Substitutions in a nanobody against a flavodoxin-like protein

The target is the flavodoxin-like fold domain-containing protein of Mycoplasmopsis pullorum.

Target sequence: MKKVLFLNGSISTRKNSFSSIVTQEIIDEYRRLNPDDEIIEYDLNKTHTGAIVHAHNLAEYYNQVDSDFWIDLLAKVDKIIITSSEINFSVSPVVKNFIDSITVPKKTFVYNRDSSINNPSQGLLNHLSVLIVTSRGSHESAYTWAATGEWLKNIWLFLGVPNVQHIDIHGTDLAENKNLSSQEIKNKYKDEIGKVLKEF

Starting nanobody, numbered sequentially along the chain: QVQLVESGGGLVQSGDSLRLSCTASGRSIIAYIMGWYRQAPGKRRELVADIDNDGSTDYADSVKGRFTISRDNTKDTVYLQMNSLKPEDTAVYYCNALNMFSGVQYWGKGTQVTVSS

Predicted starting complex, target first:
Amino acid sequence: MKKVLFLNGSISTRKNSFSSIVTQEIIDEYRRLNPDDEIIEYDLNKTHTGAIVHAHNLAEYYNQVDSDFWIDLLAKVDKIIITSSEINFSVSPVVKNFIDSITVPKKTFVYNRDSSINNPSQGLLNHLSVLIVTSRGSHESAYTWAATGEWLKNIWLFLGVPNVQHIDIHGTDLAENKNLSSQEIKNKYKDEIGKVLKEF
Amino acid sequence: QVQLVESGGGLVQSGDSLRLSCTASGRSIIAYIMGWYRQAPGKRRELVADIDNDGSTDYADSVKGRFTISRDNTKDTVYLQMNSLKPEDTAVYYCNALNMFSGVQYWGKGTQVTVSS
Repeated sequence: MKKVLFLNGSISTRKNSFSSIVTQEIIDEYRRLNPDDEIIEYDLNKTHTGAIVHAHNLAEYYNQVDSDFWIDLLAKVDKIIITSSEINFSVSPVVKNFIDSITVPKKTFVYNRDSSINNPSQGLLNHLSVLIVTSRGSHESAYTWAATGEWLKNIWLFLGVPNVQHIDIHGTDLAENKNLSSQEIKNKYKDEIGKVLKEF
Repeated sequence: QVQLVESGGGLVQSGDSLRLSCTASGRSIIAYIMGWYRQAPGKRRELVADIDNDGSTDYADSVKGRFTISRDNTKDTVYLQMNSLKPEDTAVYYCNALNMFSGVQYWGKGTQVTVSS
């Protein structure tokens, strides 16, 4: 039995939105493939809205965001599914805040004591597998310089996660996608979900 | 843009105590892990002790129970109380400030500690 932490960082609140339908299919297919696994869900839109790190709360920030609770939880789970809307070519603010709340020297990574330019740090989350799920309205060929998924993947790699998979939900605002049924949306992503979950 | 100035080094006899101070200027140390490192002639520089902004400490095994690191964020100063000094503690002691959020490090110029038998 594996424990899976599902962290919702999407700002889409509708159950029938394109991204919500794909995300639910990911969860449903995971459960079908892994019926004995436990999924623990948190909505980052509820848990990471209170404080952000800034110049005047540097000493208090980690306590304000309950950093130790989240780090302890990361130590107890085997897998993470984390979703983020792409907002202004970046992760949602609550996902960024979650990353900030768990990126703590000596707890989730260490700086190398020799200050090596080529090897300055080592991540500690070596037991985790992570699936990142990003969503954006534009066509997959638009704004190819935007690196939201790559950024989020690299943060988990920095934290020492050896297996990071990515599903990019794109084109959600395109006319060709606006009138798709839930089943048509699921079918559009079915093969990618199957392939990714096999490696996750 | 953090400058670190160490003081309090000197020549002492085995069994004596010394207190090192390191004062930062340019920025507050509140977002920094502050530390003391030492380097004896012909040896690699090694961590002696560090202290996080929440007061959590870490010590090299060779100094546990004898040395105590502390910080005063209102004075931007970190201290190393060194008790029961041994000749093996002879080294240049360096102050280090490591930004918890960026990983950028700053080093002091060092202060000599010499322990005679």

Nothing here is measured in a laboratory: every structure and every effect on binding is a computed prediction.

The first variant makes D50S and D52T in CDR2 of the starting nanobody, our initial reference. Both aspartates form salt bridges with target K106. When these substitutions are introduced, predicted binding is greatly weakened. No reliable pose emerges, plausibly because two neutral hydroxyls cannot balance the lysine's charge.

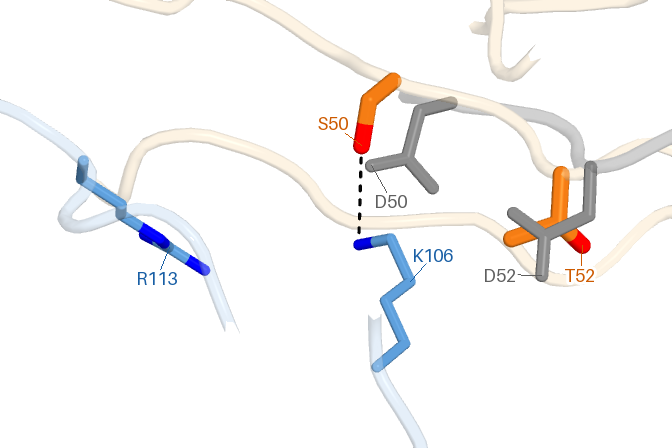
D50S and D52T near target K106 and R113, with old side chains gray, new ones orange and target residues blue. Throughout, dashed lines are the polar contacts of just the one model drawn; the text follows the consensus of the predictions, so the two can differ.

In CDR3, L98 rests against target Y111, and the backbone of G103 hydrogen-bonds to the same tyrosine. For predicted binding, L98I with G103N is detrimental. The model cannot place this variant with confidence. Isoleucine branches closer to the backbone and asparagine adds a side chain, so either could disturb the fit.

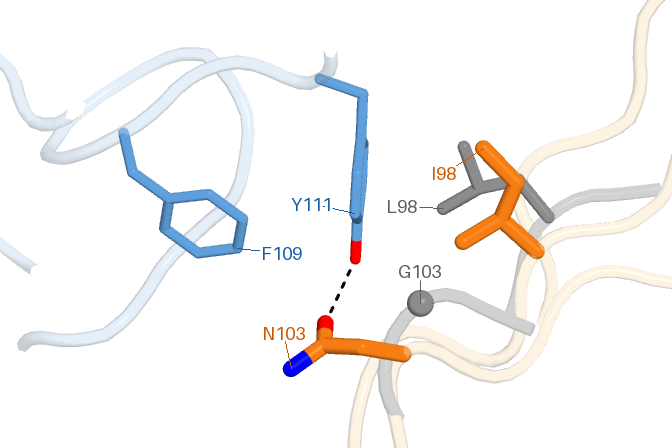
L98I and G103N with target F109 and Y111.

D50W and D52S replace the two acidic partners of target K106 with a large ring and a small hydroxyl. The pair is expected to weaken binding. The pose is uncertain, and the lysine's loss of both countercharges is again a likely cause.

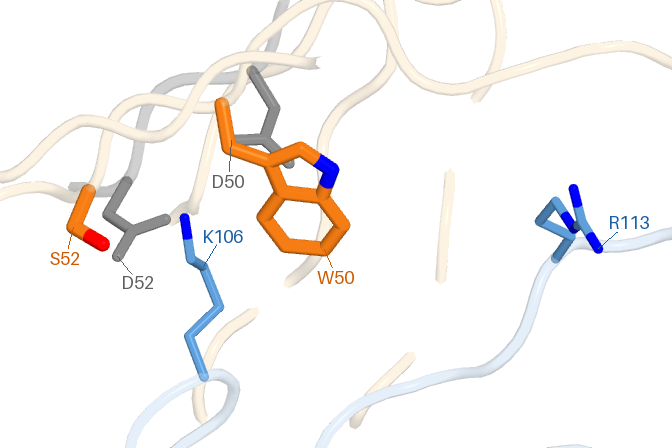
D50W and D52S with target K106 and R113.

L98N and M100Y alter two CDR3 residues, the leucine lying against target Y111 and the methionine against target Y62 and P105. The computed call is much weaker binding than the reference. No dependable pose results. A polar amide may suit Y111 poorly, and a rigid ring may not fit where methionine bends.

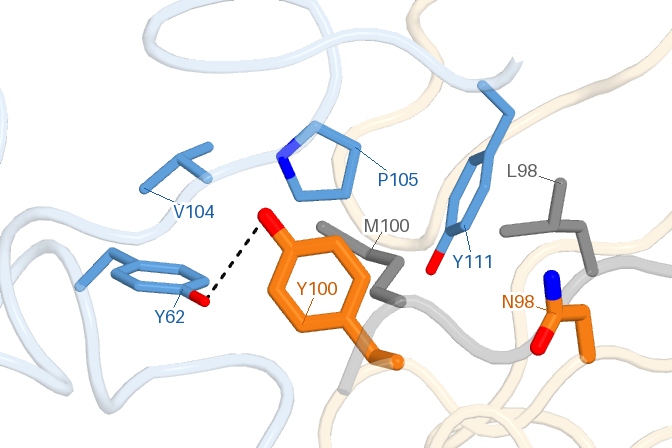
L98N and M100Y with target Y62, V104, P105 and Y111.

N99L changes a CDR3 residue that only grazes target Y111, while G103K changes the glycine hydrogen-bonded to it. The nanobody carrying both is predicted to bind far less well than the reference. Its placement is unresolved, perhaps because a long side chain at 103 hinders the backbone's close approach.

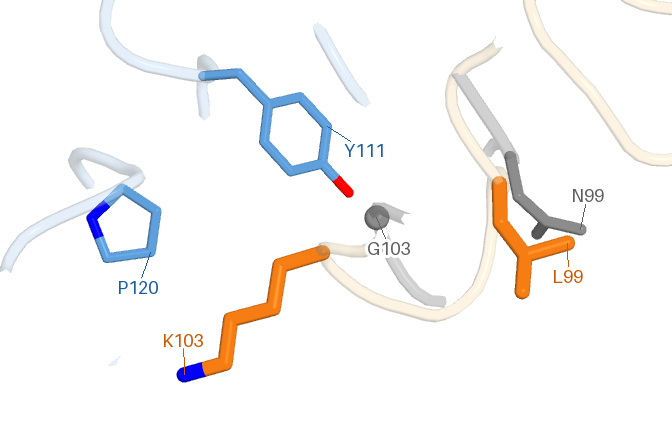
N99L and G103K with target Y111 and P120.

I30V shortens a CDR1 side chain touching target A59, and D52T removes one salt-bridge partner of target K106. With these substitutions, predicted binding improves, and the variant becomes the reference. V30 still meets A59, whereas T52 only brushes K106. These contacts do not explain the gain. They do show that the charge at 52 is dispensable here, which points to D50S as the likelier liability in the first variant.

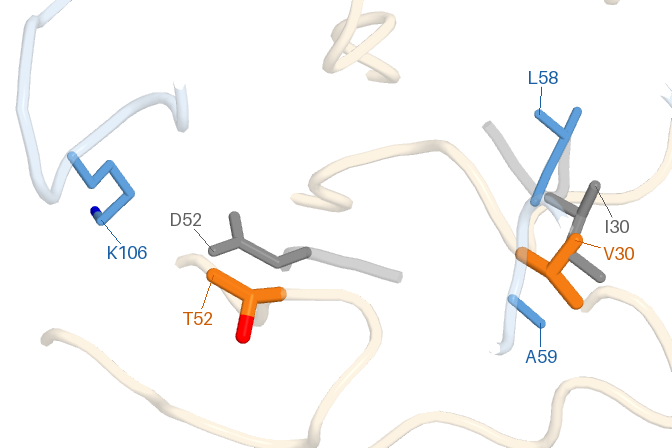
I30V and D52T with target L58, A59 and K106.

L98V trims the leucine against target Y111, and G103Y puts a ring on the glycine whose backbone bonds to it. For modelled binding, the combination is harmful. No trustworthy pose is found. Valine may fall short of Y111, or the added ring may crowd it.

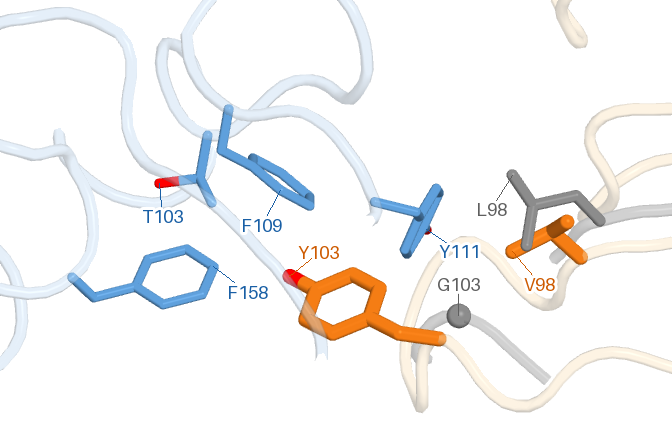
L98V and G103Y with target T103, F109, Y111 and F158.

D50Y replaces the aspartate paired with target K106, and L98V shortens the side chain touching target Y111. The expectation is that binding weakens sharply. The complex has no settled arrangement, as might follow from disturbing a charge pair and a hydrophobic contact at once.

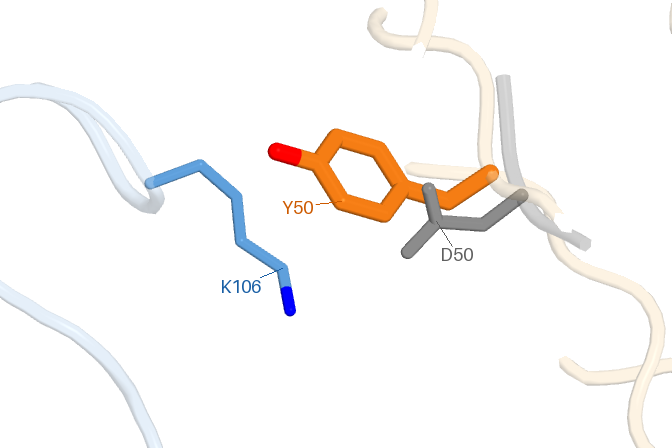
D50Y beside target K106.

S56I changes a CDR2 serine with no consistent target contact, and S102N changes a CDR3 serine at the edge of target Y111. The predicted verdict is stronger binding, so both substitutions join the reference. I56 lies against target K107 and T52 settles onto K106, while N102 makes no lasting contact and M100 loses a backbone hydrogen bond to Y111. A lysine has a hydrocarbon stem beneath its charge, and covering it with isoleucine may help, although neither substitution is tested alone.

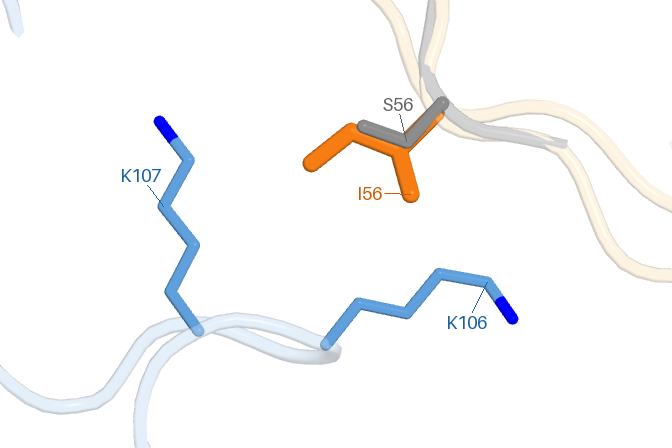
S56I with target K106 and K107, the old binder overlaid on the new pose.

T52L enlarges the threonine resting on target K106, and G103Q extends a glycine that now only skims target Y111. This variant is predicted to fall far below the reference in binding. L52 keeps the K106 contact and Q103 packs against Y111, so the contacts offer no clear explanation. Every variant replacing G103 has fared worse, however, suggesting that the loop needs glycine's small size or flexibility.

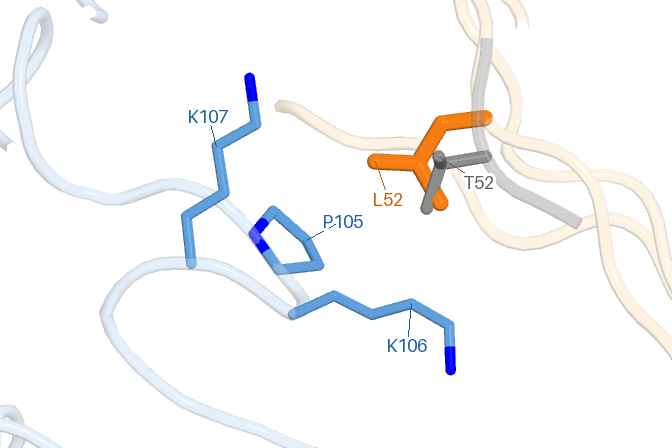
T52L with target P105, K106 and K107.

D58N neutralizes a CDR2 aspartate that lightly touches target K106, and Y59E adds an acid at a binder position with no stable contact. When both enter the reference, computed binding weakens. Neither new residue gains a contact. Elsewhere, D54 loses its salt bridge to target K107, along with an unfavorable approach to target D68; F101 leaves target Y62; and M100 regains its bond to Y111. Moving the negative charge may shift how the nanobody sits.

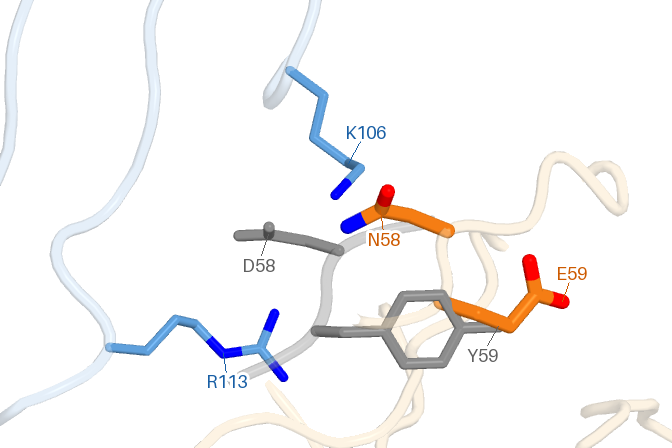
D58N and Y59E with target K106 and R113.

D58Q replaces that same aspartate near target K106, and N99I alters a CDR3 residue now without a regular target contact. For predicted binding, the pair is strongly detrimental. The pose is indeterminate. D58 pairs with target R113 in the starting design, so its charge may matter in this basic region even without close contact. N99 could also help shape its loop.

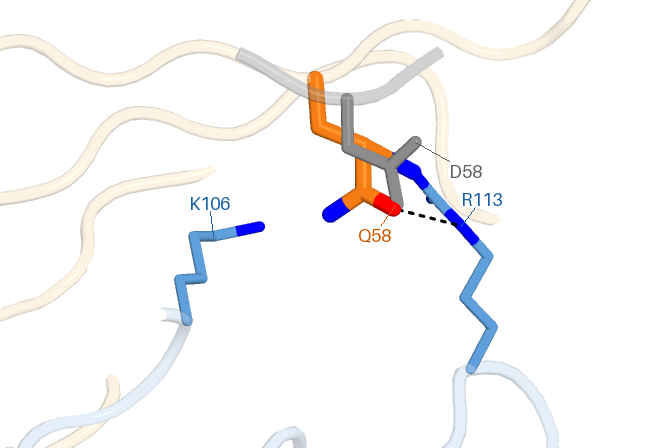
D58Q with target K106 and R113.

I33V shortens the CDR1 residue against target P105, and D58L makes the aspartate near target K106 hydrophobic. Binding is expected to weaken substantially. The model finds no convincing pose. Reduced coverage of the proline could contribute, as could the loss of charge common to every substitution at 58.

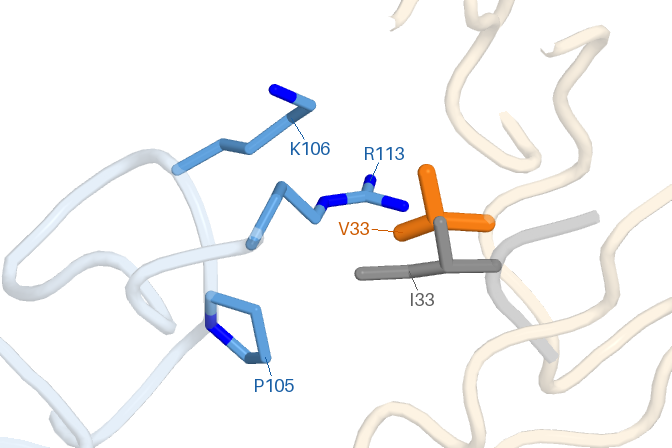
I33V with target P105, K106 and R113.

V30A further reduces the side chain on target A59, and D50Q exchanges the acid paired with target K106 for an amide. The computed result is much poorer binding than the reference. A30 still touches A59, and Q50 hydrogen-bonds to K106. A neutral hydrogen bond is probably an inadequate replacement for the salt bridge, consistent with the other variants at 50, though the smaller alanine may also cost something.

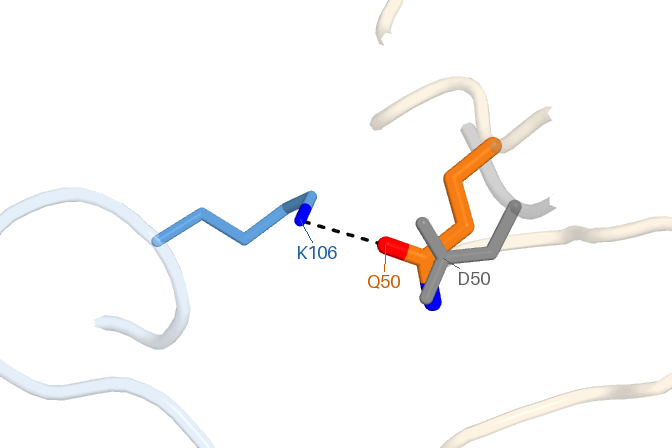
D50Q beside target K106.

Y32F in CDR1 and N53F in CDR2 place phenylalanine at two positions lacking persistent target contacts. The nanobody carrying both is predicted to outperform the reference in binding, and replaces it. F32 stays clear of the target, while F53 packs against target Y62. V30 reaches target L58, I56 reaches K106, and M100 recovers its bond to Y111. Meanwhile A31 leaves L58, and F101 leaves target V53 and Y62. The new aromatic contact is a plausible source of the gain, but its effect cannot be separated from that of Y32F.

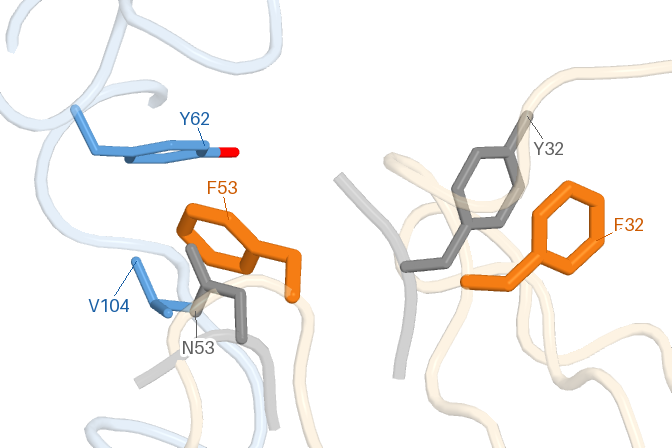
Y32F and N53F with target Y62 and V104.

The best design overall carries I30V, Y32F, D52T, N53F, S56I and S102N. It is predicted to bind far better than the starting nanobody, with moderate confidence in the modelled interface.

Final sequence: QVQLVESGGGLVQSGDSLRLSCTASGRSIVAFIMGWYRQAPGKRRELVADITFDGITDYADSVKGRFTISRDNTKDTVYLQMNSLKPEDTAVYYCNALNMFNGVQYWGKGTQVTVSS

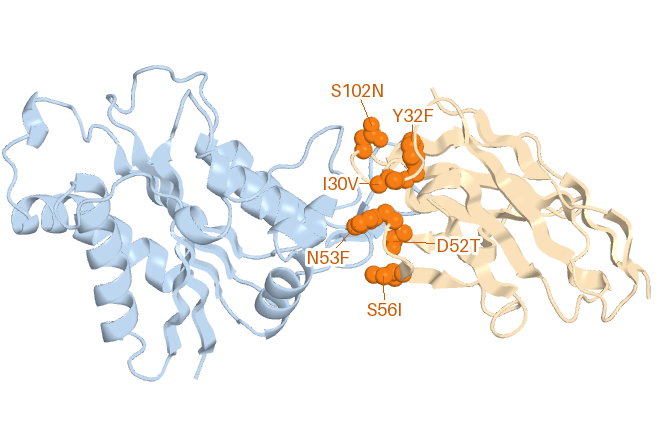
The whole final complex, with the target pale blue, the binder pale orange and side chains that differ from the start as orange spheres.

Against this target, the predictions favor a binder that meets K106 and K107 with both charge and packing. Binder D50 and D58 pair with K106, and D54 pairs with K107, despite lying near the like-charged target D68. T52 and I56 pack along these lysines, so position 52 needs no acid.

The neighboring surface favors hydrophobic side chains: binder V30 on target L58 and A59, F101 on L58, I33 on P105, F53 on Y62, and M100 on both Y62 and P105. Target Y111 takes packing from L98 and hydrogen bonds from the backbones of M100, N102 and G103.

The predictions argue most consistently against removing the charge at binder positions 50 or 58, replacing L98, or giving G103 a side chain. Hydrophobic replacements for N99 also fare poorly. Because every variant carries two substitutions, these cautions rest on recurring patterns and not on isolated effects.